Mutations in a minibinder against endoribonuclease YbeY

The target is endoribonuclease YbeY from a Syntrophomonadaceae bacterium.

Target sequence: MTLKTAIINQQTNYKWEKGDESLIRKAVNQVGKMCKMPPTTEVNVVILDANDIREFNYVYRGMDETTDVLSFAINERSDDEPEYENPEADNMLGDILICLERACSQAKEYGHSLQRELAFLTVHGMLHLLGFDHEDDNERALMRSLEEKAMEGLGLTR

Starting binder sequence: GLSRRERRRRKMREIAIMLYKVMTSALARLIEEAKKLGSEADIADYESDRAEYLGAIARTKERIEALA

The two are predicted to dock like this:
Amino acid sequence: MTLKTAIINQQTNYKWEKGDESLIRKAVNQVGKMCKMPPTTEVNVVILDANDIREFNYVYRGMDETTDVLSFAINERSDDEPEYENPEADNMLGDILICLERACSQAKEYGHSLQRELAFLTVHGMLHLLGFDHEDDNERALMRSLEEKAMEGLGLTR
Amino acid sequence: GLSRRERRRRKMREIAIMLYKVMTSALARLIEEAKKLGSEADIADYESDRAEYLGAIARTKERIEALA
Repeated sequence: MTLKTAIINQQTNYKWEKGDESLIRKAVNQVGKMCKMPPTTEVNVVILDANDIREFNYVYRGMDETTDVLSFAINERSDDEPEYENPEADNMLGDILICLERACSQAKEYGHSLQRELAFLTVHGMLHLLGFDHEDDNERALMRSLEEKAMEGLGLTR
Repeated sequence: GLSRRERRRRKMREIAIMLYKVMTSALARLIEEAKKLGSEADIADYESDRAEYLGAIARTKERIEALA
């Protein structure tokens, strides 16, 4: 299964390689397969530096600080909008924003590869776009289980 | 004053504009690379995409003002 994934690198502080893109695509596709998403589903993954993701975090959460990942379901055909120029079913799931600097530091801290961290953050962002959450213990356990299954399917377990 | 739903809508439209600006910045870099390679078809495609994002920014700003 292959979803329509656009990967946009907007940072220059850290090395960005084609293997990084390939792994993010595999992570998106793994969640799509696991959750039986239509193959017409579209996702954007944007790689940002710490300053840029801090700005998004400020507008979204009111927190003037960096974070490792943000996800947004941005759909102009939401219930809050009148019928717009795109009344057809739109399979845009949303956008996942990843701070590469934070991913690098977290991979080092956790003792695994940057690529494993990027895959995890992508899986995490995808599950959030799909409506999974981790606000209580039951939701946290379910989301962690789904993350583990996705990472296992990618061959990136411990 | 704006309702809770309207405030969320305004916030999400602001996020959309920020994302569109990211896309225009990325396309600007692709246009410069395509010019170096002499790829006229790529230049035209990227410029068309960039114009669409710039239009989306303007329309989304109008939608934000319409919530006031």

All structures and outcomes described here are computed predictions, and none has been confirmed by experiment.

(1) With lysine in place of Arg9 and methionine in place of Ile15 in the binder, predicted target engagement is reduced relative to the starting design, which remains the parent. Lys9 keeps the salt bridge to target Asp80, and Met15 meets the same hydrophobic target patch as isoleucine: Phe56, Val59, Tyr60 and Phe72. Binder Leu19 loses contact with target Leu97, suggesting a disturbed fit along the first helix, although neither mutation is isolated.

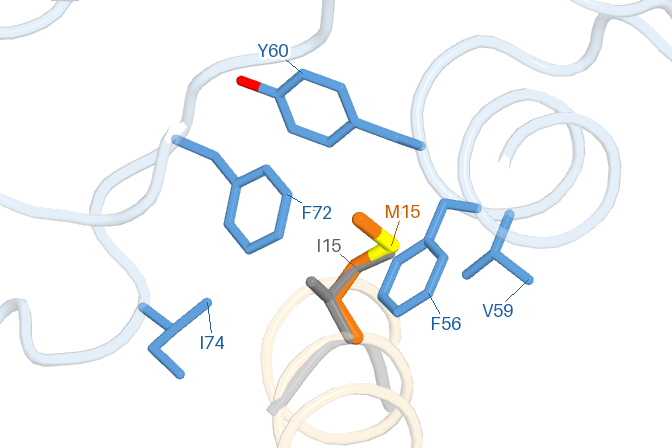
Methionine (orange) in place of binder Ile15 (gray), with target Phe56, Val59, Tyr60, Phe72 and Ile74 in blue. Dashes in these pictures mark polar contacts in a single prediction; only those that persist from model to model count as bonds in the text.

(2) Lysine in place of Ile15, with methionine in place of Arg59, has a strongly unfavorable effect on predicted binding. The candidate cannot be placed reliably on the target. Arg59, on the second helix, has no stable target contact in the parent, so a charge entering the hydrophobic patch at position 15 is the likelier cause.

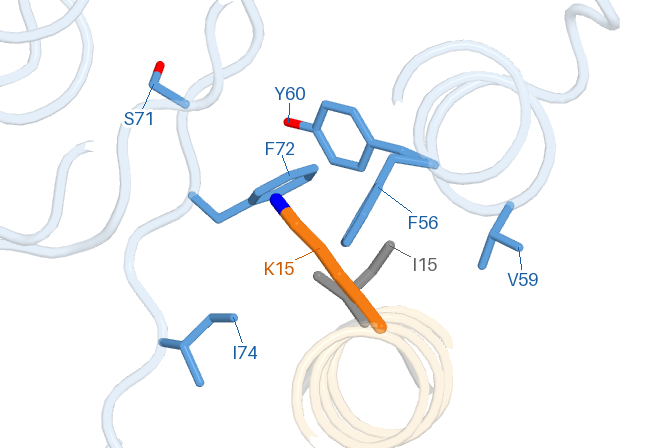
Lysine in place of binder Ile15, overlaid on the parent's pose beside target Phe56, Val59, Tyr60 and Phe72.

(3) With tyrosine in place of Thr60, predicted affinity goes down. The threonine, on the second helix, has no regular partner on the target, whereas tyrosine reaches target Asn75 with a hydrogen bond. This added contact does not explain the decline.

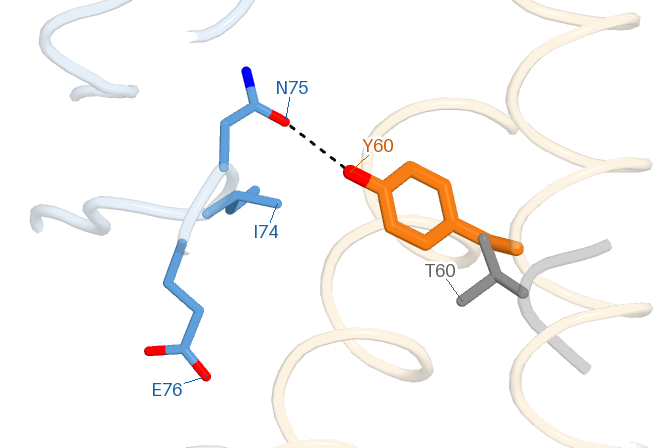
Tyrosine in place of binder Thr60, with target Ile74, Asn75 and Glu76.

(4) For methionine in place of Val22, modelled binding strength is lower than for the parent. This first-helix position keeps its backbone hydrogen bond to target Gln10 and its packing against Gln10 and Phe56, and now also reaches target Leu48 and Asp52. However, binder Lys11 loses target Tyr60, and binder Met18 loses target Val59. The longer side chain may lever part of the helix away.

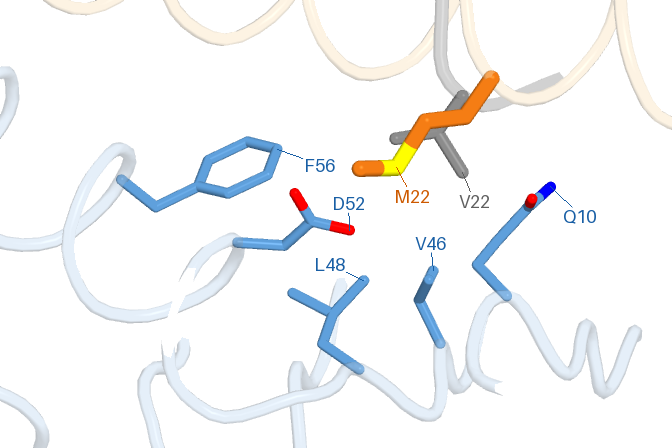
Methionine in place of binder Val22, with target Gln10, Leu48, Asp52 and Phe56.

(5) Lysine in place of Met18, with leucine in place of Ala26, is predicted to be highly unfavorable for binding. No dependable arrangement of the complex emerges. In the parent's first helix, Met18 lies against target Glu55, Phe56 and Val59, while Ala26 grazes target Ile8 and Gln10. Either a charge on this largely nonpolar surface or crowding by leucine could be responsible.

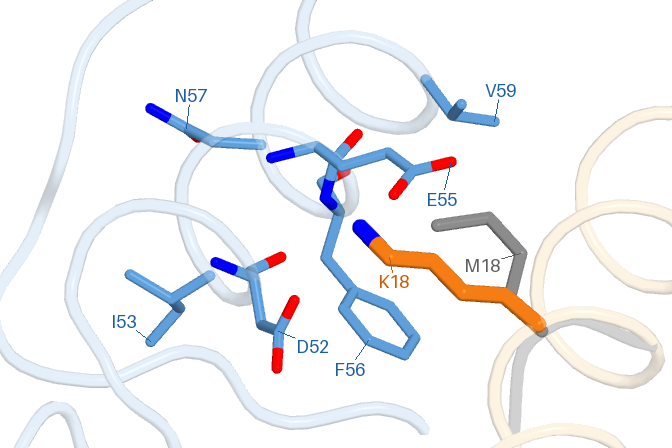
Lysine in place of binder Met18, overlaid on the parent's pose beside target Glu55, Phe56 and Val59.

(6) The candidate with histidine in place of Arg13 and glutamate in place of Ala44 is predicted to bind more strongly than the parent. Neither original residue contacts the target consistently, nor does Glu44, but His13 hydrogen-bonds to target Glu81 and rests against Tyr84. Binder Ala16, Tyr20 and Tyr53 gain contacts with target Arg77, Tyr84 and Glu88, respectively, while binder Met12 loses target Phe72 and binder Val22 loses target Phe56. The polar histidine ring plausibly suits this stretch of the target, though its contribution is not isolated. Both mutations are carried forward.

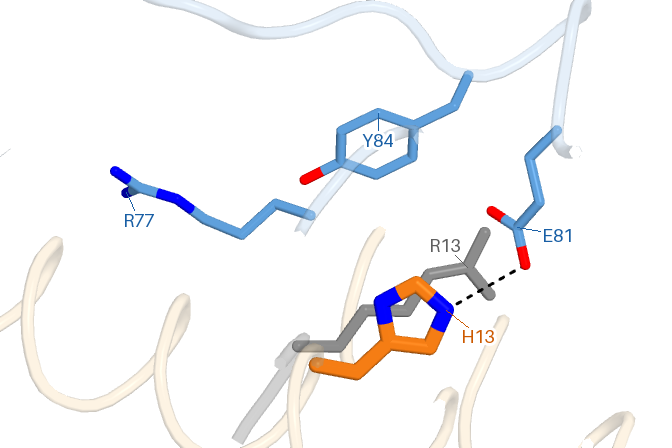
Histidine in place of binder Arg13, with target Arg77, Glu81 and Tyr84.

(7) With histidine in place of Arg8 and tyrosine in place of Arg29, computed engagement is greatly reduced relative to the new parent. The salt bridge from Arg8 to target Glu76 dwindles to a marginal contact, and the hydrogen bonds from Arg29 to target Gln10 and the Asn9 backbone disappear. Binder Arg5 also loses its salt bridge to target Asp80, and binder Leu19 leaves target Phe72. The long arginines may tether the first helix on either side of its hydrophobic center.

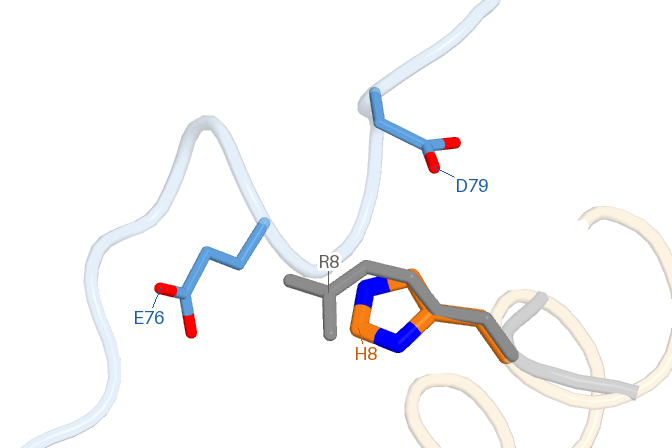
Histidine in place of binder Arg8, with target Glu76 and Asp79.

(8) Arginine in place of Glu14 has a favorable effect on predicted binding and is retained. Glutamate only brushes target Val59, whereas arginine lies against it, and binder Thr60 gains a hydrogen bond to target Tyr84. The longer side chain probably extends the packing of the first helix, and its positive charge may suit this acidic target.

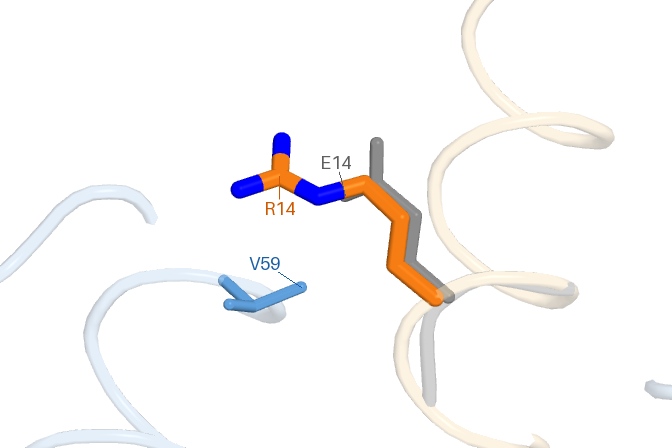
Arginine in place of binder Glu14, with target Val59.

(9) With proline in place of Leu2 and glutamate in place of Ala41, expected affinity falls. Neither position, in the N-terminal loop and second helix respectively, engages the target steadily before or after. Binder Thr60 loses its hydrogen bond to target Tyr84, but the contacts do not show why.

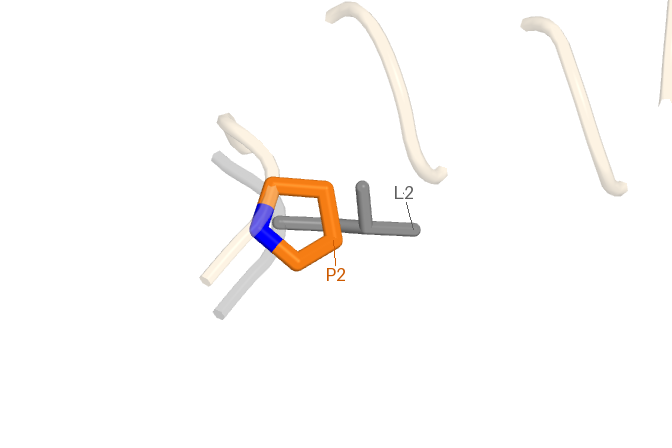
Proline in place of binder Leu2, with no target residue close enough to draw.

(10) For phenylalanine in place of Tyr20, predicted binding strength is far lower than for the parent, and the binder's placement becomes uncertain. Tyr20, on the first helix, hydrogen-bonds to target Tyr84 and leans on Pro87. Phenylalanine keeps the ring and lacks only the hydroxyl, which suggests that the hydrogen bond matters in this pose.

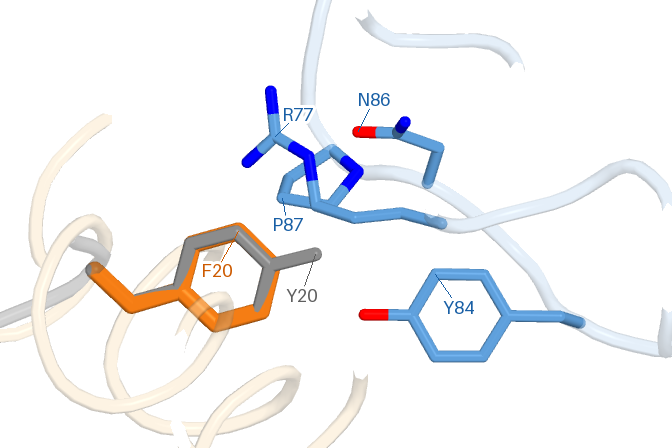
Phenylalanine in place of binder Tyr20, overlaid on the parent's pose beside target Arg77, Tyr84, Asn86 and Pro87.

(11) Proline in place of Leu2, with glycine in place of Ala34, is unfavorable for modelled binding. Neither site has a persistent target contact in either design, yet binder Ala16 loses target Arg77, and binder Tyr20 and Thr60 lose their hydrogen bonds to target Tyr84. Glycine may loosen the first helix, but the proline shared with candidate 9 could also be responsible.

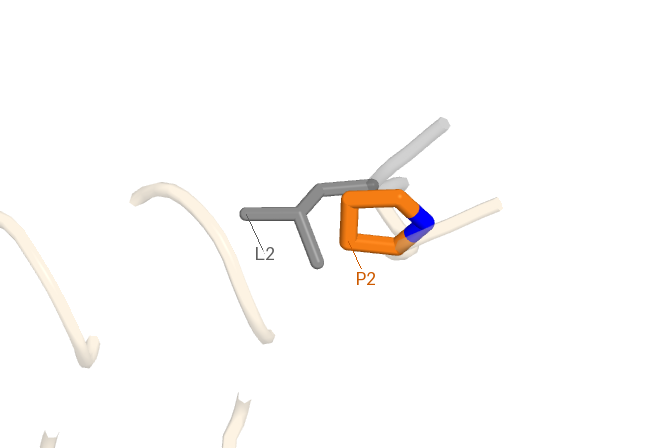
Proline in place of binder Leu2, with no target residue within drawing range.

(12) The candidate with methionine in place of Ile15 and phenylalanine in place of Thr60 is expected to bind far more weakly than the parent, and its pose is unresolved. In the parent, Ile15 sits against target Val59, Tyr60 and Phe72, and Thr60 hydrogen-bonds to target Tyr84. Phenylalanine cannot make that bond, and flexible methionine may fit less snugly than branched isoleucine. Candidates 1 and 3 are consistent with a cost at either site.

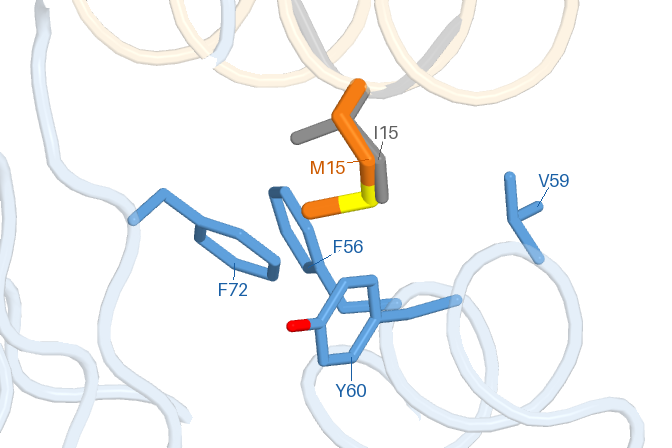
Methionine in place of binder Ile15, overlaid on the parent's pose beside target Phe56, Val59, Tyr60 and Phe72.

(13) With serine in place of Met23 and tyrosine in place of Arg63, predicted engagement is sharply reduced, leaving no trustworthy pose. In the parent, Met23 contacts target Ile8, while Arg63 lies along target Glu81 and Tyr84 and forms a salt bridge with the glutamate. The pair probably removes a hydrophobic contact from the first helix and a charge pairing from the second.

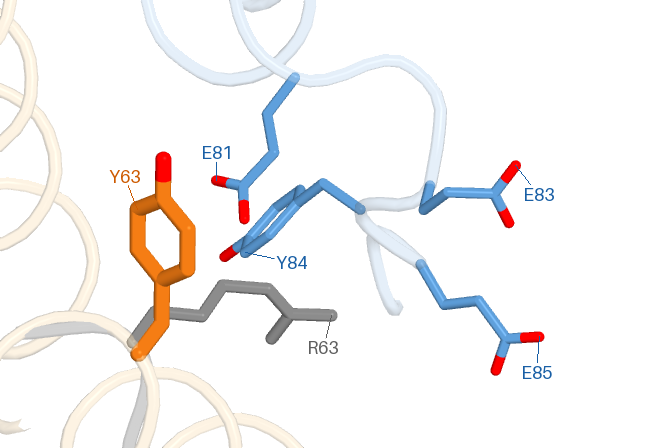
Tyrosine in place of binder Arg63, overlaid on the parent's pose beside target Glu81, Glu83, Tyr84 and Glu85.

(14) Alanine in place of Glu33 has a large unfavorable effect on computed binding. This position, late in the first helix, has no stable target contact with either side chain. Binder Ala56 gains target Glu85, but binder Ala16 loses target Arg77, and binder Tyr20 loses target Tyr84 and Pro87. The effect appears indirect, and its cause is unclear.

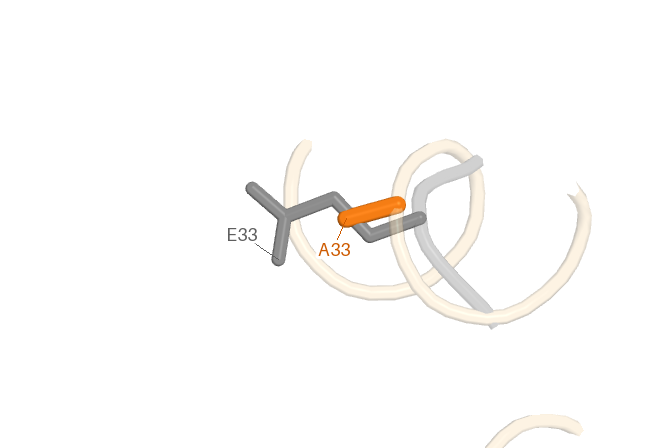
Alanine in place of binder Glu33, with no target residue near enough to show.

(15) With lysine in place of Arg59 and histidine in place of Arg63, predicted affinity drops steeply, and the complex cannot be modelled with confidence. In the parent, Arg59 hydrogen-bonds to the backbone of target Glu85, and Arg63 pairs with target Glu81. Lysine offers fewer hydrogen-bonding options, and histidine is shorter and mostly neutral, so either may suit this acidic stretch less well.

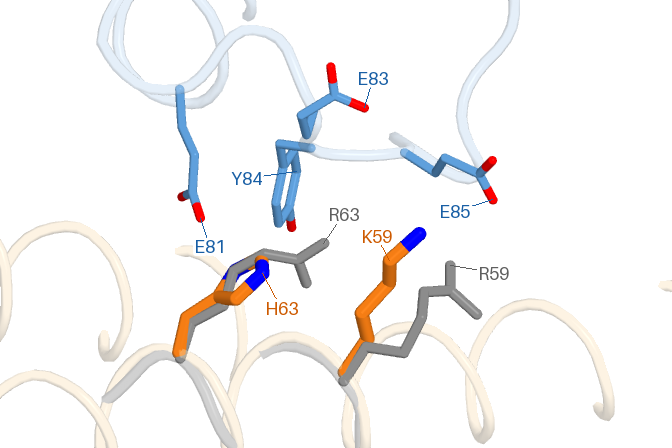
Lysine in place of binder Arg59 and histidine in place of Arg63, overlaid on the parent's pose beside target Glu81, Glu83, Tyr84 and Glu85.

(16) For glutamate in place of both Ile31 and Ala41, modelled binding strength is higher than for the parent, and both mutations are carried forward. Neither site holds a target contact before or after, but the pose shifts. Binder Arg8 gains packing and a salt bridge with target Glu76, and binder Met12 regains target Phe72. Binder Ile15, Ala16 and Leu19 lose target Tyr60, Arg77 and Phe72, respectively. The benefit may come from this repositioning, but neither glutamate is tested alone.

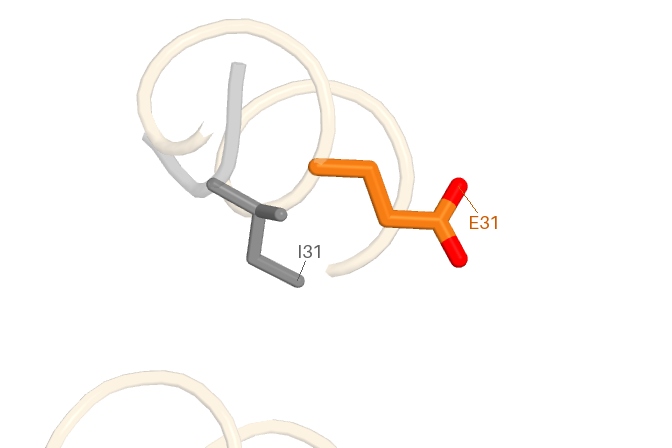
Glutamate in place of binder Ile31, with the earlier binder overlaid on the new pose and no target residue close enough to draw.

(17) Alanine in place of Val22 is about neutral for predicted binding and is not adopted. Valine nestles against target Gln10, Leu48 and Phe56, whereas alanine only skims Gln10, and binder Arg29 loses its hydrogen bond to that residue's backbone. Taken with candidate 4, this suggests that the site tolerates a smaller side chain more readily than a longer one.

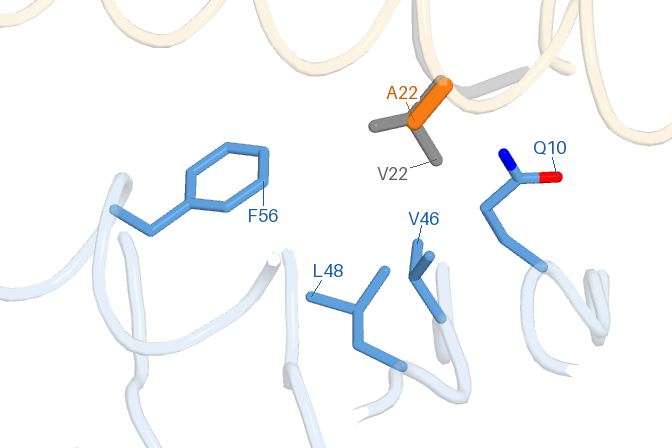
Alanine in place of binder Val22, with target Gln10, Val46, Leu48 and Phe56.

The best design overall is candidate 16, which carries His13, Arg14, Glu31, Glu41 and Glu44. Its predicted binding is far better than that of the starting design, and its interface is modelled with confidence.

Final binder sequence: GLSRRERRRRKMHRIAIMLYKVMTSALARLEEEAKKLGSEEDIEDYESDRAEYLGAIARTKERIEALA

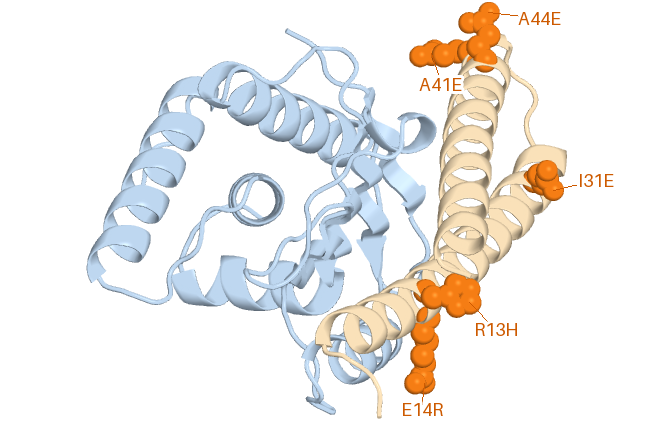
The final complex, with the target in pale blue, the binder in pale orange and the side chains that differ from the start as orange spheres.

Against this target, the predictions favor a first helix with a hydrophobic face. Binder Met12, Ile15, Met18 and Leu19 cover target Phe56, Val59, Tyr60, Phe72 and Leu97, bordered by the long side chains of binder Lys11 and Arg14. A small residue at position 22 sits by target Gln10, and binder Met23 meets target Ile8. Arginines flank this face, with Arg8 pairing with target Glu76 and Arg29 hydrogen-bonding to target Asn9 and Gln10.

On the second helix, the favored design supplies complementary charges. Binder Asp49 and Glu52 pair with target Lys18 and Arg25, and binder Arg59 and Arg63 now pair with target Glu42 and Asp95. The predictions also favor keeping binder Tyr20 and Glu33, although both are tested before the pose shifts and neither is among the final contacts.

The predictions disfavor methionine at binder position 22 and tyrosine at 60, even though each adds contacts of its own. Less certainly, because the evidence comes from paired mutations, they argue against lysine at 15 or 18, methionine at 15, serine at 23, and replacing the arginines at 8, 29, 59 and 63.